The target was the psi subunit of Vibrio DNA polymerase III, part of the clamp loader in bacterial DNA replication. The site was a largely helical surface near its C-terminal end.

Target sequence: MSQSFGSYLHEMGIQPWELIHPERMLGVQSAKLELPQKCCLLLVTDKALRDADLSFFERILATFDVTLDQVCRVTPDNFVLVELSTIEWVWFAGCSAQQHNLSKQLISPYVEEINGNTQHRRELWQQICAYRGQQ

Starting nanobody: QVQLVESGGGLVQPGGSLRLSCVDSRSISESDDANWYRQAPGKERELVAALDVDGDTNYADSVKGRFTISRDNAKNTVYLQMRDLKPEDTAVYYCNLFDVDLLSPSPWGQGTQVTVSS

Computed backbone of the complex, before any changes:
Amino acid sequence: MSQSFGSYLHEMGIQPWELIHPERMLGVQSAKLELPQKCCLLLVTDKALRDADLSFFERILATFDVTLDQVCRVTPDNFVLVELSTIEWVWFAGCSAQQHNLSKQLISPYVEEINGNTQHRRELWQQICAYRGQQ
Amino acid sequence: QVQLVESGGGLVQPGGSLRLSCVDSRSISESDDANWYRQAPGKERELVAALDVDGDTNYADSVKGRFTISRDNAKNTVYLQMRDLKPEDTAVYYCNLFDVDLLSPSPWGQGTQVTVSS
């Protein structure tokens, strides 16, 4: 597992995600990792956020009332290992959506690609906006 | 403070037409994207039509060919022309403005009710 993902999230004030999870090779159900209680958004992506994109990312989160300290990140491969009980939002950035039971889902390119592209910003906003009316 | 006001809804028979209007007391800027959403009872609000700053339009599959979004900058108004209305179009319709560079959404208005029934 790459330490760069854990280190990046730590630098953003997000609790480091465990890079290695014990697995049972004999088909016994694996224990799922619990996220910090304050985590309400799970960012699923295999690219670390660049420091240059952090202010932009915070502004997106603010449109639906989420702060950076409420975000946890996992890779797409580790998504199945995480317990989602505290999570309100799941955001698949730069990867295909995976099955879950949460009602609030965002699908987009990588965050850095949204920051550099007006059409990607527009498409992301249209998803966010649909959920804002349900407050 | 700024508030969007939707109007033009009403009761209409299937196959009928309505034109919805969305007015903002401030100027509706050509730099804002304009969107129409709708929400039926017990359902999530869904995007129906979008008109971006470049003039490109996008529509939900369920309304393509029947609905047309437009704006009139001289009147600070965004329109949704609805034709060939169906019972499944029954909903409260809302407009929304968004500045994609500032990530600055407009607040929601009260919406306008469209009811399609025989």
């Amino acid at each position: 597992m790459s330490q760069s993902f854990g280190s990046y999230l730590h630098e953003m004030g997000i609790q480091p995600w465990e890079l290695i999870h014990p697995e049972r090779m004999l088909g016994v159900q694996s224990a799922k990792l619990e996220l910090p209680q304050k985590c309400c958004l799970l960012l699923v992506t295999d690219k670390a956020l660049r420091d240059a994109d952090l202010s932009f990312f915070e502004r997106i989160l603010a449109t639906f009332d989420v702060t950076l300290d409420q975000v946890c990140r996992v890779t797409p491969d580790n998504f199945v290992l995480v317990e989602l009980s505290t999570i309100e939002w799941v955001w698949f950035a730069g990867c295909s959506a995976q099955q879950h039971n949460l009602s609030k889902q965002l699908i987009s390119p990588y965050v850095e690609e949204i920051n550099g592209n007006t059409q990607h910003r527009r498409e992301l906003w249209q998803q966010i906006c649909a959920y804002r009316g349900q407050q | 403070q700024v508030q969007l006001v939707e109007s033009g809804g009403g009761l209409v028979q299937p196959g009928g037409s309505l034109r919805l209007s969305c007015v903002d007391s401030r100027s509706i800027s050509e730099s804002d994207d304009a969107n129409w959403y709708r929400q039926a009872p017990g359902k999530e609000r869904e995007l129906v039509a979008a008109l971006d700053v470049d003039g490109d339009t996008n529509y939900a599959d369920s309304v393509k060919g029947r609905f047309t979004i437009s704006r009139d900058n001289a009147k600070n108004t965004v329109y949704l022309q609805m034709r060939d209305l169906k019972p499944e179009d029954t909903a409260v319709y809302y407009c929304n403005l968004f500045d994609v560079d500032l990530l600055s959404p407009s607040p929601w208005g009260q919406g306008t009710q469209v009811t399609v029934s025989s």

Residue numbers run sequentially along each chain, without an antibody numbering scheme. All structures and outcomes here were model predictions, and none came from an experiment. Each step made replacements in the nanobody and was compared with the incumbent, the best design up to that point.

## Step 1: positions 100 and 102

p.Val100Asp + p.Leu102Tyr altered CDR3, where Val100 lay against target Thr118 and Arg122 and made a backbone hydrogen bond to Arg121. Leu102 made one to target Arg59. The variant ranked worse, and the model could not place it confidently. Burying a carboxylate or adding a bulky ring could each have been responsible.

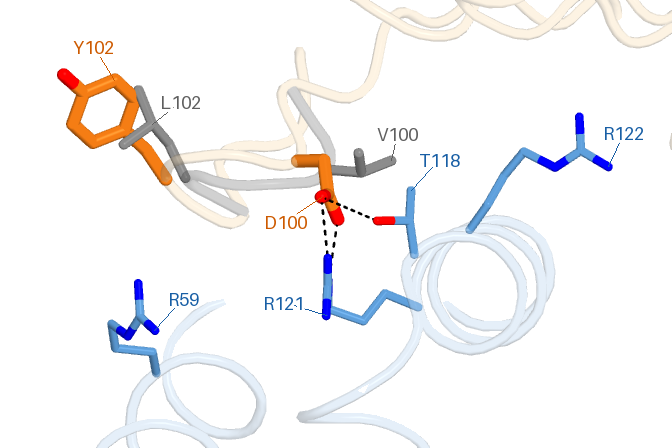
p.Val100Asp + p.Leu102Tyr near target Arg59, Thr118, Arg121 and Arg122, with old side chains gray, new ones orange and target residues blue. Dashes in these pictures mark polar contacts in a single prediction; some don't hold up in repeat predictions, and the text doesn't count them.

## Step 2: positions 103 and 105

In p.Leu103Phe + p.Pro105Leu, the outgoing leucine touched target Phe56 and Arg59, and the proline touched Trp125 and Arg132. The pair was predicted to be helpful and became the incumbent. As the pose shifted, Phe103 settled among target Phe56, Ile60, Thr63, Arg121, Leu124, Trp125 and Ile128, while Leu105 kept the proline's partners. Filling this mostly hydrophobic pocket probably outweighed losses elsewhere, including binder Asn96's hydrogen bond to Trp125.

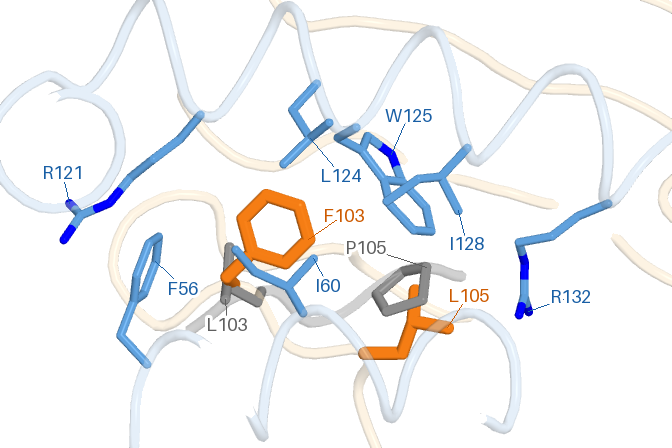
p.Leu103Phe + p.Pro105Leu with target Phe56, Ile60, Leu124, Trp125, Ile128 and Arg132.

## Step 3: position 100

p.Val100Ile enlarged a side chain resting on target Thr118, Arg121 and Arg122. The design was expected to be a stronger binder and was kept. Ile100 retained those neighbors and regained the backbone hydrogen bond to Arg121. Its extra carbon may have fitted better against the arginines' aliphatic stems.

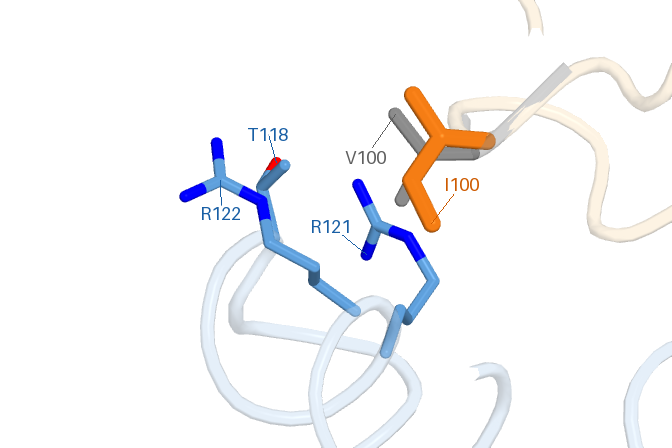
p.Val100Ile beside target Thr118, Arg121 and Arg122.

## Step 4: positions 101 and 104

p.Asp101Glu + p.Ser104Arg replaced an aspartate salt-bridged to target Arg121 and a serine with no stable partner. The ranking was about level, so the incumbent stayed. Glu101 preserved the bridge and added a hydrogen bond to target Thr118, while Arg104 approached the like-charged target Arg59. Neither new contact appeared to matter much.

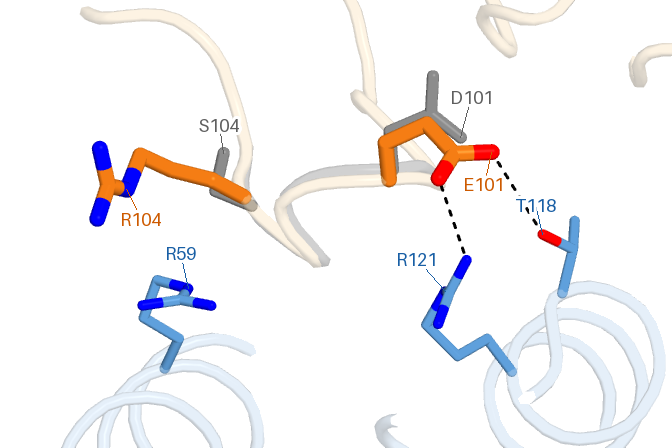
p.Asp101Glu + p.Ser104Arg near target Arg59, Thr118 and Arg121.

## Step 5: positions 33, 100 and 103

p.Asp33Phe + p.Ile100Val + p.Phe103Leu changed a CDR1 residue hydrogen-bonded to target Trp125, the isoleucine against Thr118, Arg121 and Arg122, and the pocket ring. By the model, this variant was far less likely to bind. No reliable pose emerged. Shrinking both CDR3 side chains plausibly loosened the fit, though Phe33 could also have contributed.

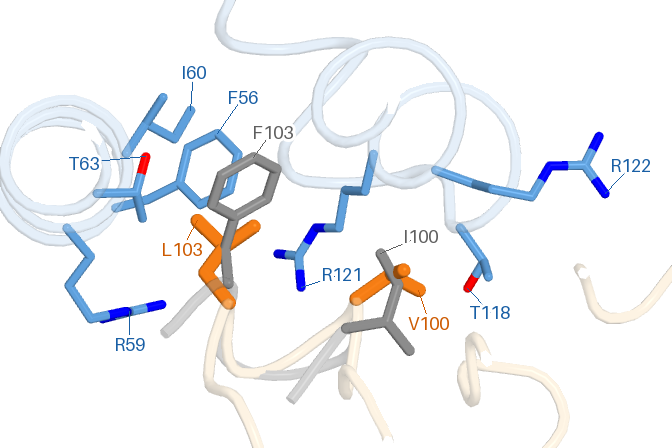
p.Phe103Leu + p.Ile100Val with target Phe56, Ile60, Thr63, Thr118, Arg121 and Arg122.

## Step 6: positions 30 and 33

Before p.Glu30Asp + p.Asp33Tyr, Glu30 had no lasting contact and Asp33 was hydrogen-bonded to target Trp125. The variant underperformed in silico. Asp30 also stayed clear of the target, and Tyr33 leaned on Trp125 without the bond. That exchange may have been unfavorable in this background.

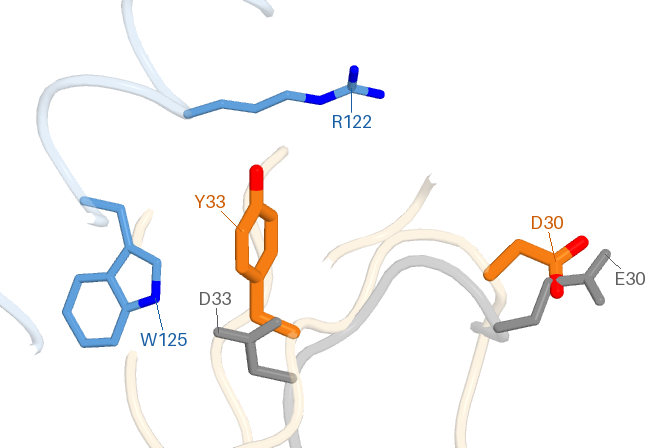
p.Asp33Tyr + p.Glu30Asp, with target Arg122 and Trp125.

## Step 7: positions 33, 101 and 102

p.Asp33Tyr + p.Asp101Glu + p.Leu102Thr involved the residues bonded to target Trp125, Arg121 and Arg59, respectively. The set was predicted to be harmless but no improvement, and was dropped. Tyr33 packed on Trp125 and hydrogen-bonded to target Arg122, which also gained a salt bridge from binder Asp54. Thr102 kept the backbone bond, but Glu101 only grazed Arg121, so gains and losses may have canceled.

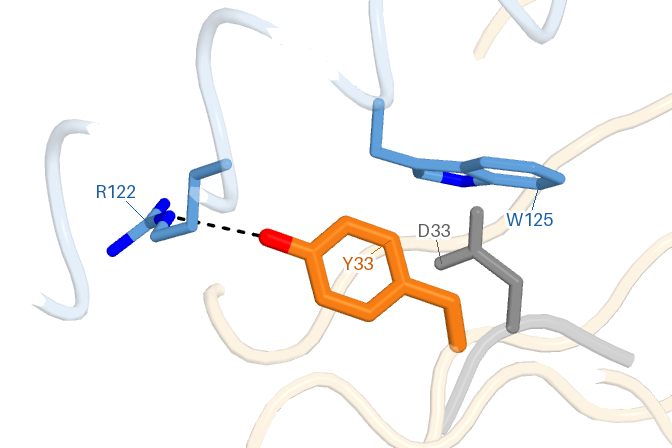
p.Asp33Tyr beside target Arg122 and Trp125.

## Step 8: position 103

p.Phe103Leu alone removed the ring from the pocket around target Phe56, Ile60 and Trp125. The design was expected to be a much weaker binder, and its placement became uncertain. Leucine was probably too small to anchor this version of the loop, although it had supported a pose in the starting design, alongside Pro105. This replacement could by itself account for step 5.

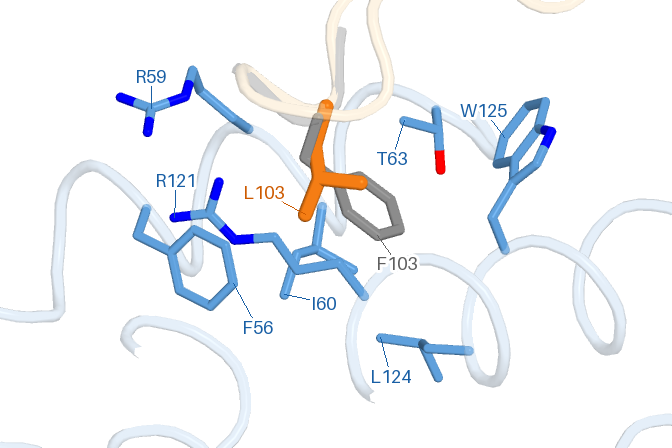
p.Phe103Leu among target Phe56, Ile60, Thr63, Leu124 and Trp125.

## Step 9: positions 33, 98 and 103

p.Asp33Tyr + p.Phe98Leu + p.Phe103Met replaced the hydrogen-bonding aspartate and both phenylalanines touching target Trp125. The combination ranked worse. Tyr33 and Leu98 packed on Trp125, but Met103 reached only target Phe56, Ile60 and Arg121, and binder Leu105 lost touch with Trp125. A partly filled pocket was the likeliest cause.

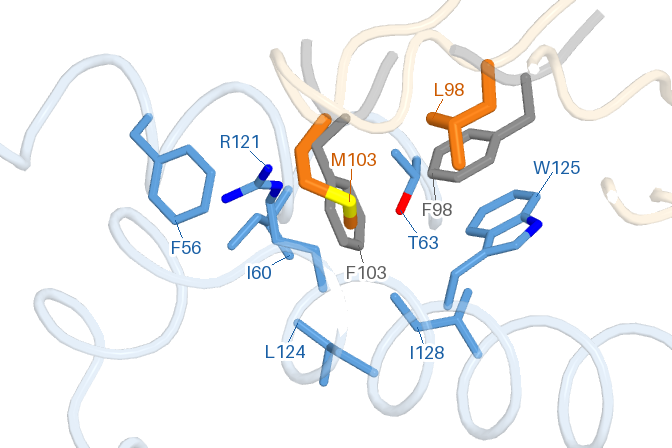
p.Phe103Met + p.Phe98Leu with target Phe56, Ile60, Leu124, Trp125 and Ile128.

## Step 10: positions 98, 101 and 105

With p.Phe98Tyr + p.Asp101Gly + p.Leu105Asp, the residues replaced were two hydrophobic neighbors of target Trp125 and the salt-bridge partner of Arg121. The set was predicted to be very harmful, and no convincing complex formed. Losing the bridge, loosening the loop with glycine and putting polar groups near the tryptophan were all plausible costs.

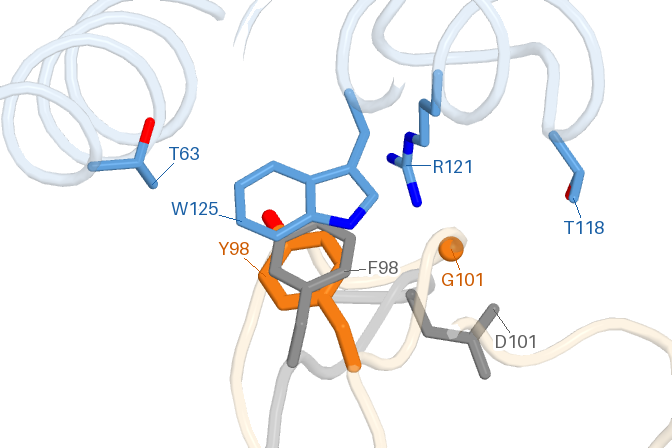
p.Phe98Tyr + p.Asp101Gly near target Thr63, Thr118, Arg121 and Trp125.

## Step 11: position 101

p.Asp101Glu, now on its own, lengthened the acid paired with target Arg121. It performed about as well as the incumbent in silico and was not kept. The bridge survived and the hydrogen bond to target Thr118 reappeared, suggesting that either acid could serve here.

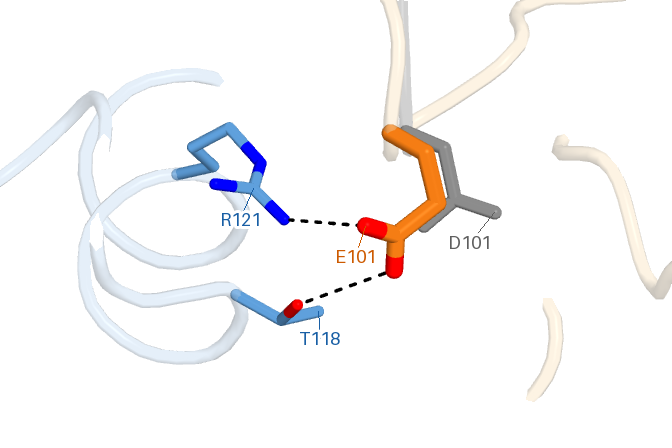
p.Asp101Glu beside target Thr118 and Arg121.

## Step 12: positions 33, 98 and 104

p.Asp33Tyr + p.Phe98Leu + p.Ser104Arg changed the aspartate bonded to target Trp125, the phenylalanine against it, and the uninvolved serine. This design outperformed the incumbent in silico and took its place. Tyr33 and Leu98 both packed on Trp125, and Arg104 lay along target Arg59 despite their shared charge. Framework Arg45 and Leu47 gained contacts with target Arg132, while binder Tyr37 lost its bond there and Leu105 left Trp125.

Unlike step 9, this variant retained Phe103. The smaller Leu98 may have made room for the tyrosine, but no replacement was tested alone.

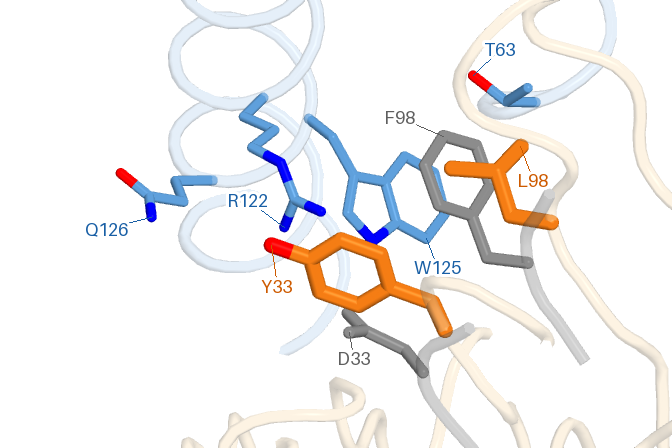
p.Asp33Tyr + p.Phe98Leu with target Thr63, Arg122, Trp125 and Gln126.

## Step 13: positions 98 and 105

p.Leu98Ile + p.Leu105Ser replaced the leucines touching target Trp125 and Thr63, respectively. The result ranked far worse and lacked a dependable pose. Isoleucine branches nearer the backbone and may have fitted poorly, while serine offered little nonpolar surface.

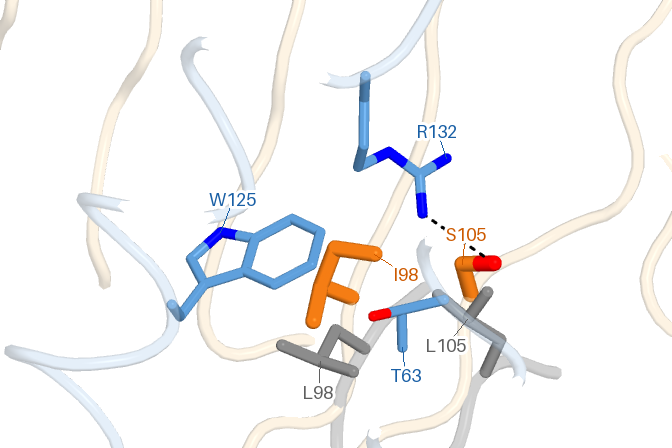
p.Leu98Ile + p.Leu105Ser near target Thr63, Trp125 and Arg132.

## Step 14: positions 30, 101 and 102

p.Glu30Asp + p.Asp101Glu + p.Leu102Thr altered a residue off the interface, the salt bridge to target Arg121 and the residue whose backbone bonded to Arg59. The model made this design far more likely to bind, and it became the incumbent.

The replaced positions kept their roles. Elsewhere, binder Tyr33 reached target Gln126, Asn35 met Trp125, and Tyr37 hydrogen-bonded to the Cys129 backbone, while framework contacts with Arg132 were lost. All these replacements had appeared earlier without benefit, so the gain probably depended on their combination or the new background. The contacts did not explain its size.

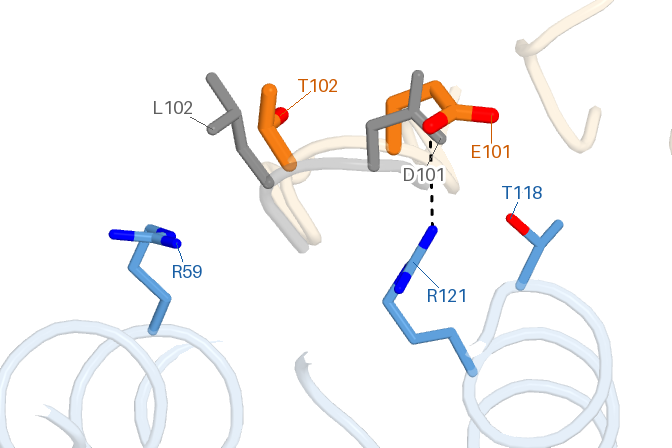
p.Asp101Glu + p.Leu102Thr with target Arg59, Thr118 and Arg121.

## Step 15: positions 53 and 58

p.Val53Pro + p.Asn58Lys changed CDR2, where Val53 rested on target Arg122 and Asn58 had no regular partner. A weaker binder was expected. Pro53 only brushed Arg122, and Lys58 scarcely reached target Gln126. Binder Asp52 lost both its salt bridge to Arg122 and its hydrogen bond to Gln126, perhaps because proline reshaped the loop.

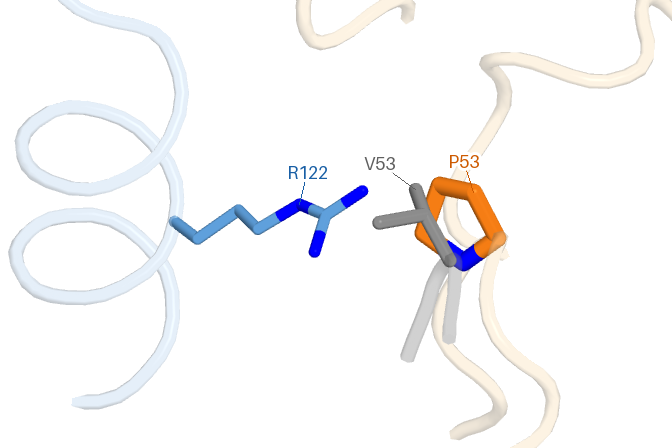
p.Val53Pro beside target Arg122.

## Step 16: positions 33 and 98

Before p.Tyr33Lys + p.Leu98Ile, both residues touched target Trp125, and the tyrosine also touched Gln126. The pair underperformed badly in silico, with no trustworthy placement. Lysine may have been unwelcome near target Arg122. Ile98 was also suspect after step 13, though never isolated.

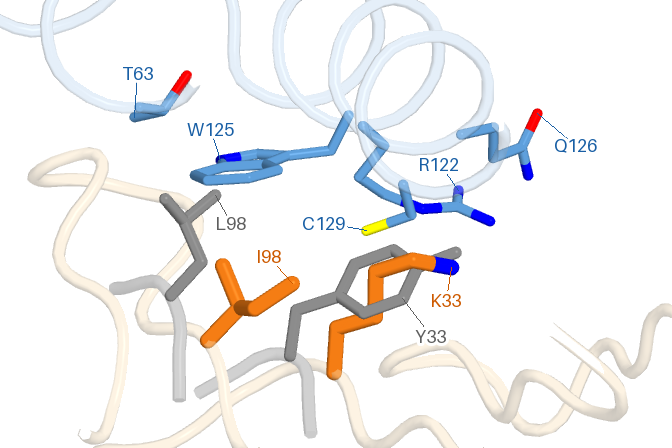
p.Tyr33Lys + p.Leu98Ile near target Arg122, Trp125, Gln126 and Cys129.

## Step 17: positions 34, 53 and 58

p.Ala34Leu + p.Val53Pro + p.Asn58Lys repeated the CDR2 pair and enlarged an alanine away from the target. Of the old residues, only Val53 had a steady contact, with target Arg122. The set was predicted to be harmful. Leu34 and Pro53 made no stable contact, and Lys58 again just skimmed target Gln126. Binder Tyr33 and Asp52 both lost Gln126, and Asn35 lost Trp125, suggesting that CDR1 and CDR2 had been disturbed together.

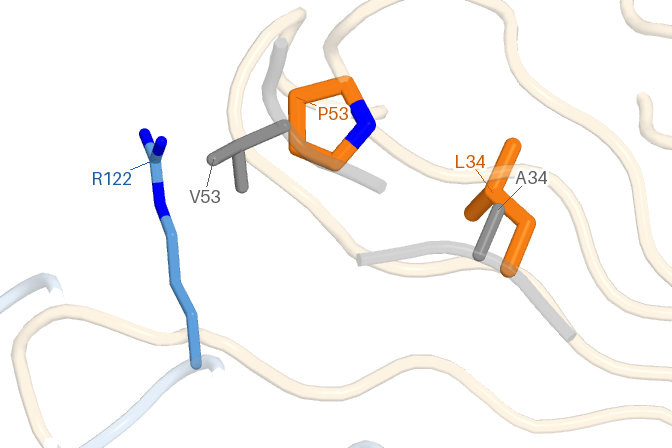
p.Val53Pro + p.Ala34Leu, with target Arg122.

## Step 18: positions 53, 101 and 103

p.Val53Pro + p.Glu101Asp + p.Phe103Met replaced the valine on target Arg122, the acid paired with Arg121 and the pocket ring. It ranked worse. The pose moved, and although Asp101 held the bridge, Pro53 left Arg122 and Met103 again reached only Phe56, Ile60 and Arg121. Binder Tyr33 and Asp52 also lost target Gln126. Poorer packing at both 53 and 103 probably contributed.

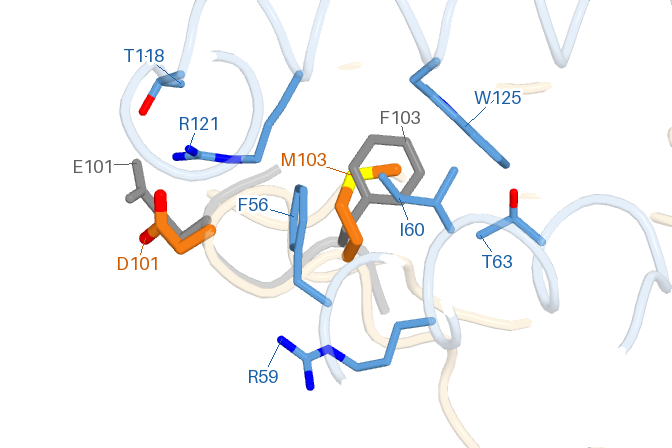
p.Phe103Met + p.Glu101Asp with target Phe56, Ile60, Thr63, Arg121 and Trp125.

## The resulting design and the target's preferences

The best design came from step 14 and carried the replacements of steps 2, 3, 12 and 14. It ranked far better than the start, with a confidently predicted interface.

Final nanobody: QVQLVESGGGLVQPGGSLRLSCVDSRSISDSDYANWYRQAPGKERELVAALDVDGDTNYADSVKGRFTISRDNAKNTVYLQMRDLKPEDTAVYYCNLLDIETFRLSPWGQGTQVTVSS

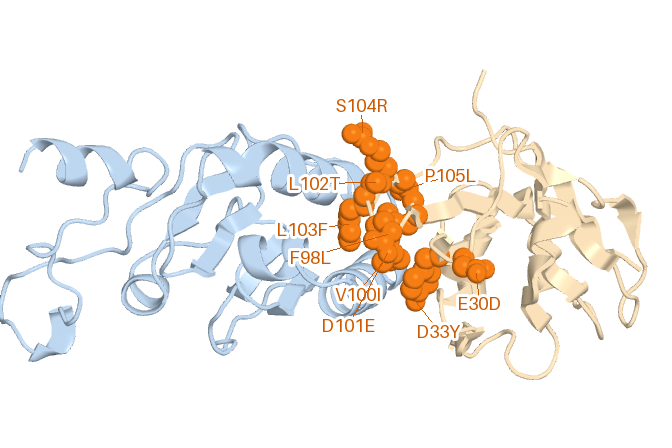
The whole final complex, with the target pale blue, the binder pale orange and side chains differing from the start as orange spheres.

Above all, the predictions favored phenylalanine at binder position 103, filling the pocket lined by target Phe56, Ile60, Thr63, Leu124, Trp125 and Ile128. They also preferred isoleucine to valine at 100, against Arg121 and Arg122. Target Trp125 was best surrounded by the nonpolar surfaces of binder Tyr33, Leu98 and Leu105, although Tyr33 and Leu98 helped only as part of a set.

The target's arginines suited acids: either aspartate or glutamate at binder 101 for Arg121, and Asp52 and Asp54, flanking Val53, for Arg122. Position 102 held target Arg59 through its backbone, with leucine or threonine, and Arg104 was tolerated beside it.

The clearest thing to avoid was shrinking Phe103. On evidence from combined replacements only, the predictions also disfavored proline at 53, isoleucine at 98, lysine at 33, aspartate at 100, glycine at 101 and small polar residues at 105.